Designing a minibinder for the ATP-cone domain of NrdR

How can a small protein cover an oily surface that is studded with charges? That is the problem at this site on the ATP-cone domain of NrdR, a transcriptional repressor from Limosilactobacillus reuteri subsp. reuteri. Isoleucine, valine and aromatic rings, which are favorable to bury, lie beside arginine, lysine and glutamate, which are costly to take out of water without a partner.

The target sequence: LLVIKKDGTRQEFSRQKILNGIVRSAEKRPVSMERLTKIADKVEKQIRSIGESEVSSQIIGKFVMNELKGVDEIAYIRFASVYRQFKDVDA

The starting binder, 65 residues long: GSFSLSESAEELFEELAETVVEALRSGGASDADIDKMFSTVYKVFKKMSNSDDDTVFYFIVDILQ

The binder's first two helices lie along the target's helical stretch from E73 to F86, while its third helix and tail also reach the target's K17 to E27 region and K5. Every structure and outcome here is computed rather than measured. All substitutions are in the binder, and each mutant is made from and compared with the best design so far.

What happens when E10D shortens one acidic side chain and D35E lengthens another?

Prediction: The pair is predicted to weaken binding greatly, and is dropped. E10 on helix 1 forms a salt bridge with the target's R78, as D35 on helix 2 does with the target's R84. Both charges survive, so reach may matter, but the mutant cannot be placed reliably enough to tell.

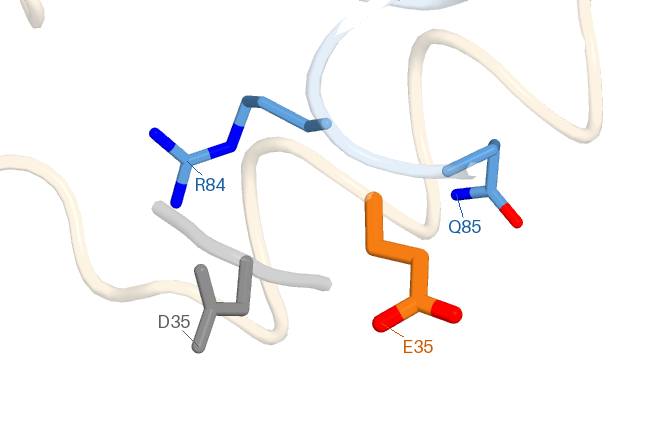
D35E is overlaid on the earlier pose near the target's R84 and Q85, with the old side chain gray, the new one orange and target residues blue. Each close-up shows one of several predicted models, with close polar atoms joined by dashes; a bond that most other predictions lack is treated as absent in the text.

How does the binder fare with F13M, S39G and D62G?

Prediction: Modelled binding becomes far weaker, so the starting design stays. F13 rests against the target's R78, S39 grazes its Q85, and D62 pairs with its K17. The mutant's position is uncertain, but glycine cannot form that salt bridge and tends to loosen helices, and either could contribute.

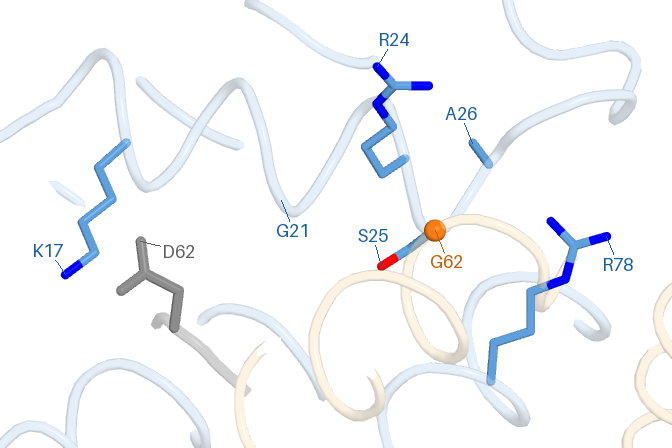
D62G is overlaid on the earlier pose, with the target's K17, G21 and R24.

What would you expect from V61Y and L64D, both in helix 3?

Prediction: They are predicted to weaken binding severely, and neither is kept. V61 touches the target's F86, while L64 nestles among the target's F79, V82 and Y83. No trustworthy complex emerges; burying aspartate's charge among those side chains is a likely cost, though the bulkier tyrosine may share the blame.

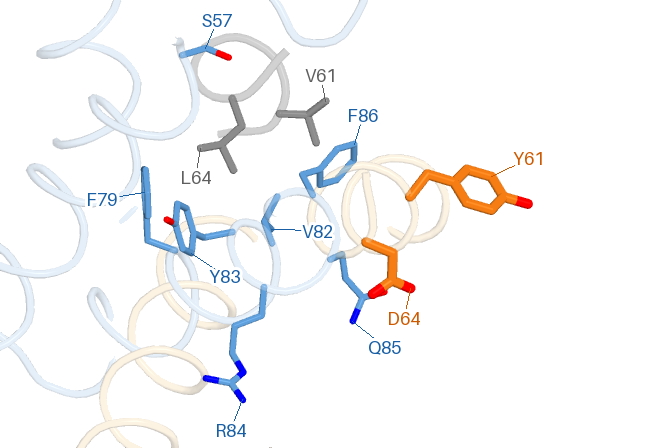
L64D and V61Y are superimposed on the earlier pose beside the target's F79, V82, Y83 and F86.

Where do L24I, F38Y and I60F, one in each helix, take the design?

Prediction: Computed binding falls steeply, and the mutant is set aside. L24 makes little contact, but F38 lies against the target's I77, A80, S81 and R84, and I60 against its F79 and V82. An added hydroxyl or a large ring might crowd these spots, although the new contacts are too uncertain to read.

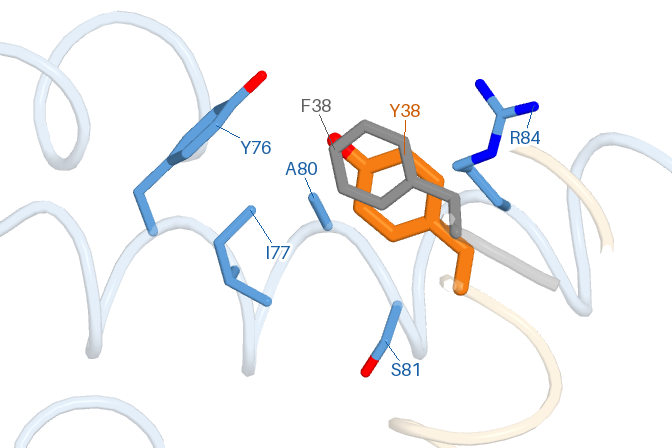
F38Y is shown with the target's I77, A80, S81 and R84.

What comes of combining D31E, F45L and L64F?

Prediction: This mutant is predicted to strengthen binding and becomes the best design so far. F64 retains leucine's contacts with the target's F79, V82 and Y83, extends its packing to the target's S57, G61 and F86, and hydrogen bonds backbone to backbone with the target's K6. In helix 2, L45 keeps the target's R78 but gives up its V82, and position 31 has no lasting contact either way. Fuller packing by the ring is a plausible explanation, though no substitution is tested alone.

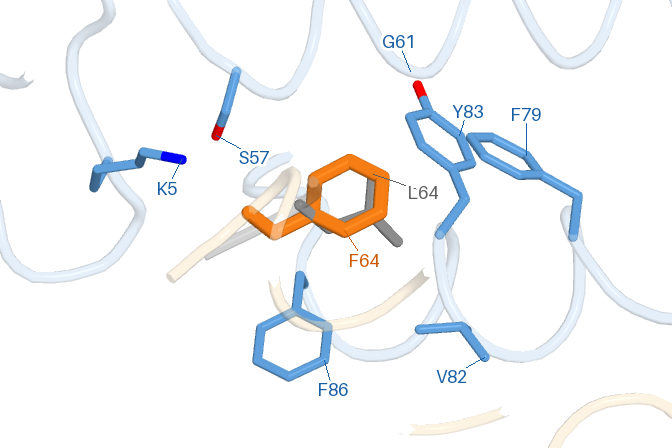
L64F appears among the target's S57, G61, F79, V82, Y83 and F86.

How about glutamines in helix 2, Y42Q and L45Q?

Prediction: Binding is predicted to weaken, so Y42 and L45 remain. Y42 lies across the target's S81, V82 and Q85, whereas Q42 only hydrogen bonds to that Q85. Q45 adds hydrogen bonds to the target's S81 and R78 backbone, while the binder's F64 loses the target's V82. The polar bonds apparently fail to repay the lost nonpolar packing.

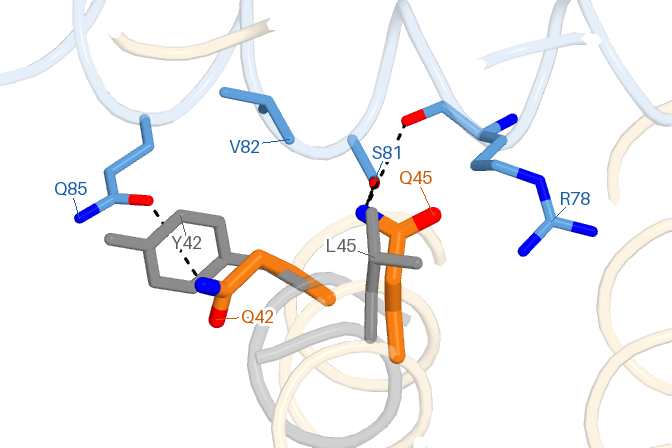
Y42Q and L45Q are drawn with the target's R78, S81, V82 and Q85.

What do A17L and V56Q do?

Prediction: Expected binding is essentially unchanged, and they are not carried forward. In helix 1, L17 reaches beyond the target's I77 to its I74 and R78. In helix 3, Q56 gains a hydrogen bond to the target's E27. However, binder positions 13 and 56 both lose their packing against the target's R78, so gains and losses may cancel.

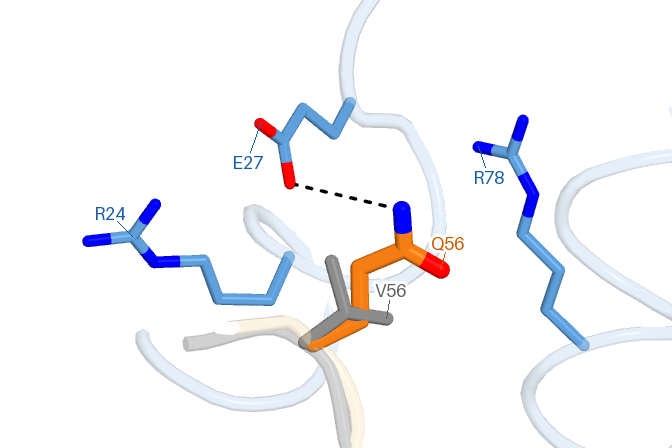
V56Q is shown beside the target's R24, E27 and R78.

What follows from R25W with Y42E?

Prediction: A large loss of binding is predicted, and both are discarded. Tryptophan cannot replace R25's salt bridge from helix 1 to the target's E73, and glutamate puts a charge where Y42's ring covers the target's V82. Either could explain why the mutant finds no convincing placement.

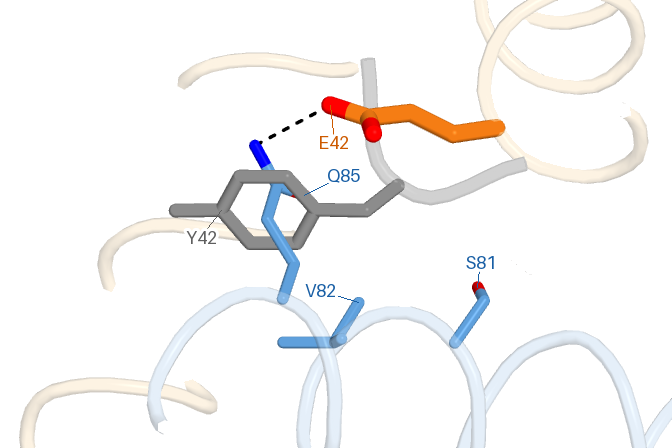
Y42E appears with the target's S81, V82 and Q85.

What if two rings become amides, through F38Q and F64Q?

Prediction: This is predicted to weaken binding sharply, so the rings stay. F38 covers the target's I77 and A80, and F64 sits among the target's aromatic residues. The mutant's arrangement is unresolved, but polar, flexible glutamine is probably a poor substitute for a broad nonpolar face.

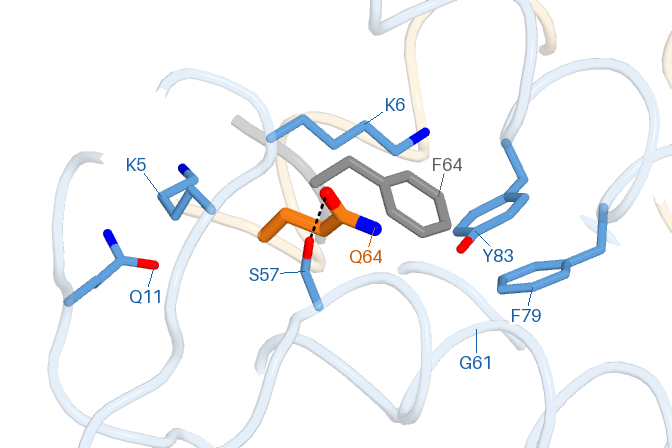
F64Q is drawn near the target's K6, S57, G61, F79 and Y83.

How do the methionines of L24M and F59M perform?

Prediction: Modelled binding is much weaker, and neither is retained. L24 only brushes the target's Y76 and I77, while F59 in helix 3 leans on the target's N20 and R24. A flat ring may suit that arginine better than a flexible chain, though there is no dependable complex to confirm it.

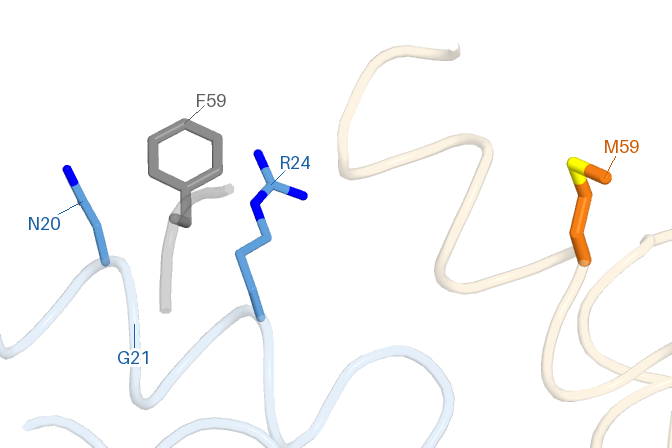
F59M is overlaid on the earlier pose by the target's N20, G21 and R24.

What is the effect of E10W together with I60T?

Prediction: They are predicted to weaken binding greatly and are left behind. E10 pairs with the target's R78, and I60 fits among the target's S25, R78, F79 and V82. With the mutant's placement in doubt, we can only infer a cost from losing the acid, bringing a hydroxyl to a largely nonpolar spot, or both.

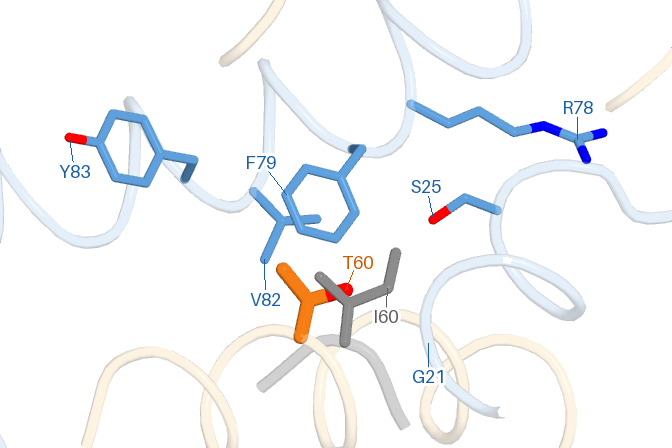
I60T is shown among the target's S25, R78, F79 and V82.

Which way do A17E and T55G move the design?

Prediction: Binding is predicted to strengthen, and both join the best design so far. Where alanine touches just the target's I77, E17 also meets its I74 and forms a salt bridge with its R78. Loop position 55 skims the target's R24 before and after. Elsewhere, the binder's V21 gains the target's I74, while F13 and I60 lose some packing. Glutamate seems suited to this mixed surface, offering a nonpolar stem and a charged tip, but the glycine may contribute too.

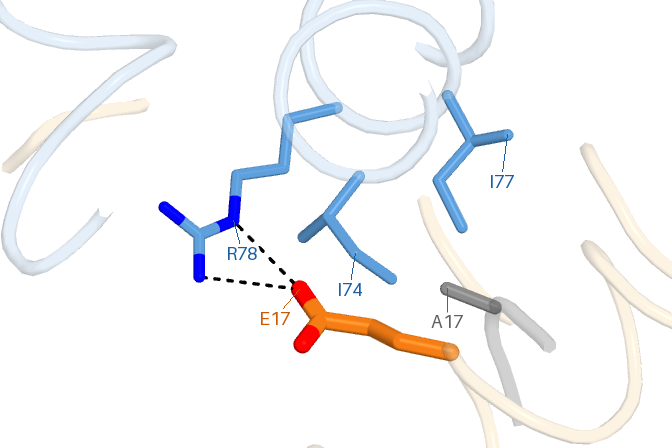
A17E appears beside the target's I74, I77 and R78.

What should we expect of F38I and F64N?

Prediction: Computed binding drops heavily, and the phenylalanines are kept. Both replacements are smaller, and asparagine is polar as well. No clear binding mode emerges, but they would presumably leave gaps over the target's A80 and S81 and beside its F79 and Y83.

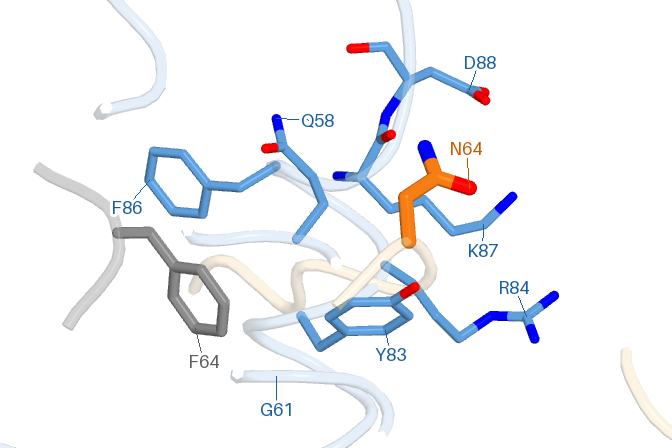
F64N is superimposed on the earlier pose near the target's G61, Y83 and F86.

How does the interface respond to V20R and V61I?

Prediction: The pair is predicted to weaken binding severely and is dropped. V20 in helix 1 meets the target's I77, and V61 meets its F86. A long, charged arginine against isoleucine looks the harsher change, but without a reliable structure the extra carbon at position 61 cannot be excused.

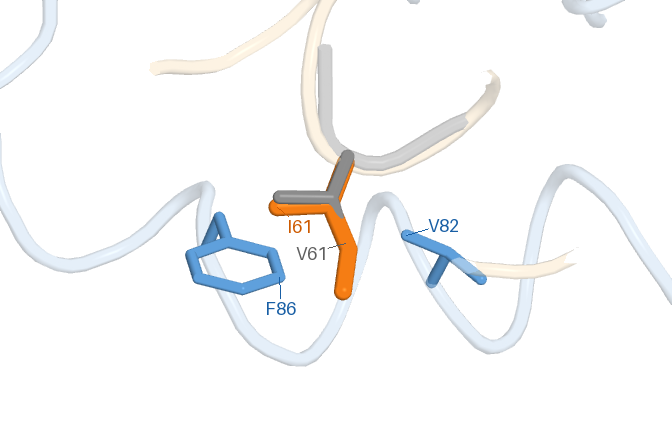
V61I is drawn with the target's V82 and F86.

What about F13L, L24N and F64Y?

Prediction: Far weaker binding is expected, so none is adopted. Y64 keeps the backbone bond to the target's K6 and still touches its S57, Y83 and F86, but loses its G61, F79 and V82. Binder positions 13 and 24 have little contact before or after. The hydroxyl may keep the ring from seating fully, and asparagine could also unsettle helix 1.

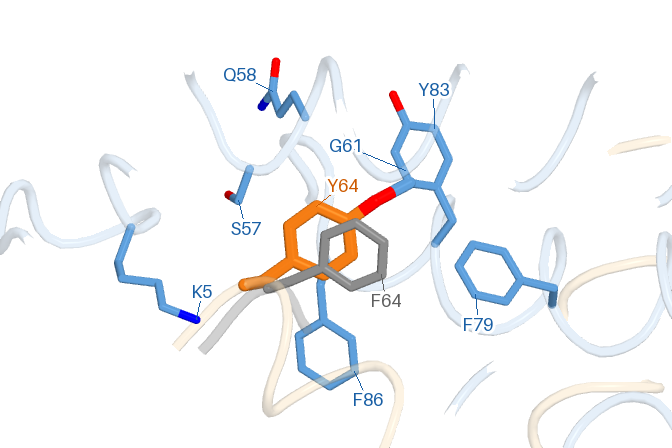
F64Y is shown among the target's S57, G61, F79, Y83 and F86.

What results from V20L and F57Y?

Prediction: Together they are predicted to strengthen binding, giving a new best design so far. L20 rests on the target's I77 just as valine does, while Y57 in helix 3 only grazes the target's V82, against which phenylalanine packs. These contacts do not explain the gain.

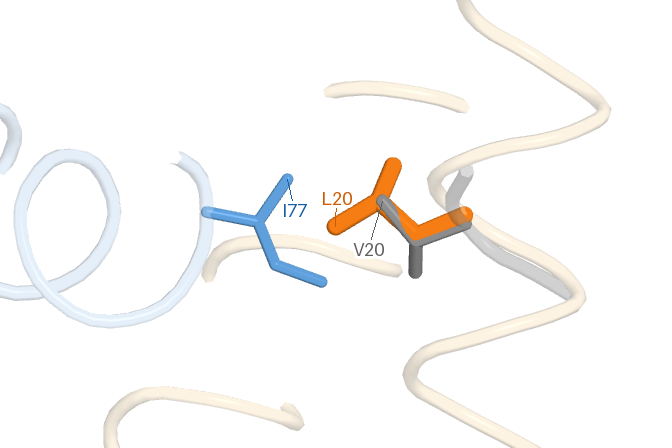
V20L appears next to the target's I77.

How do E10Q, F59Q and I60V turn out?

Prediction: Modelled binding weakens greatly, and the mutant is set aside. Position 10 now has no stable contact with either side chain. Q59 still meets the target's N20 and R24, and V60 keeps the target's F79 and V82 while adding its G21. The binder's V56 loses the target's E27. So similar a set of contacts hardly accounts for the drop, though smaller side chains may bury less surface.

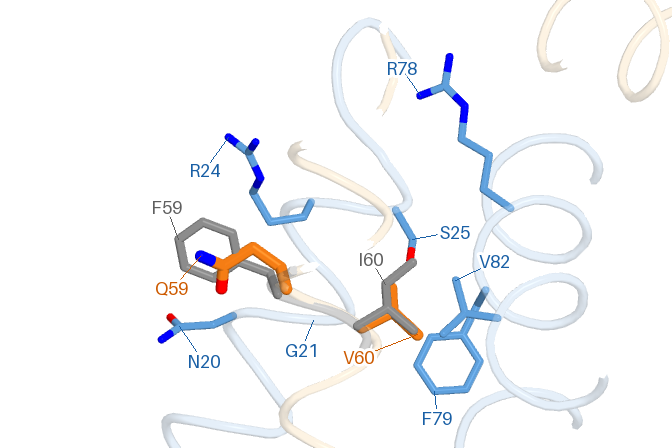
I60V and F59Q are drawn with the target's N20, G21, R24, F79 and V82.

The best design overall carries A17E, V20L, D31E, F45L, T55G, F57Y and L64F, and is predicted to bind far more strongly than the start, with a confidently modelled interface.

Its sequence: GSFSLSESAEELFEELEETLVEALRSGGASEADIDKMFSTVYKVLKKMSNSDDDGVYYFIVDIFQ

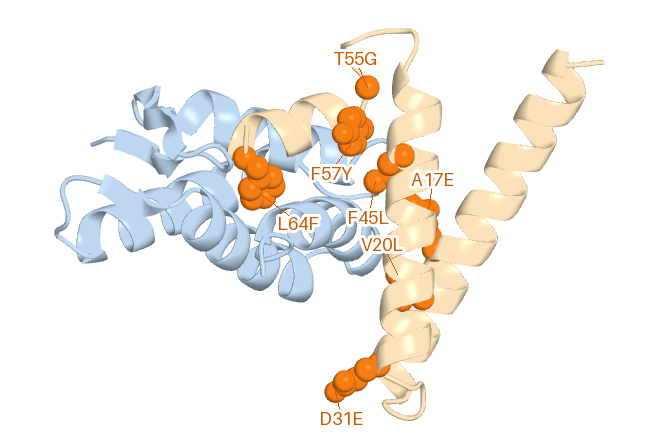
The whole final complex shows the target in pale blue and the binder in pale orange, with side chains that differ from the start as orange spheres.

So what does this target want from a binder? The predictions favor a nonpolar center: phenylalanine at binder position 64 among the target's F79, V82, Y83 and F86, isoleucine at 60 alongside, and the rings of F38 and Y42 flanking the target's S81. They also favor aliphatic side chains at binder positions 20 and 21 over the target's I77, and F59 against the target's R24. Around this center, the favored design matches charges, with the binder's E17, R25, D35 and D62 facing the target's R78, E73, R84 and K17, respectively.

The predictions disfavor mutants that put charges or amides at nonpolar contacts, add a hydroxyl to the binder's rings at 38 or 64, or resize its I60, and new hydrogen bonds do not appear to make up for lost packing. Because every mutant combines substitutions, each of these preferences is an inference about its position.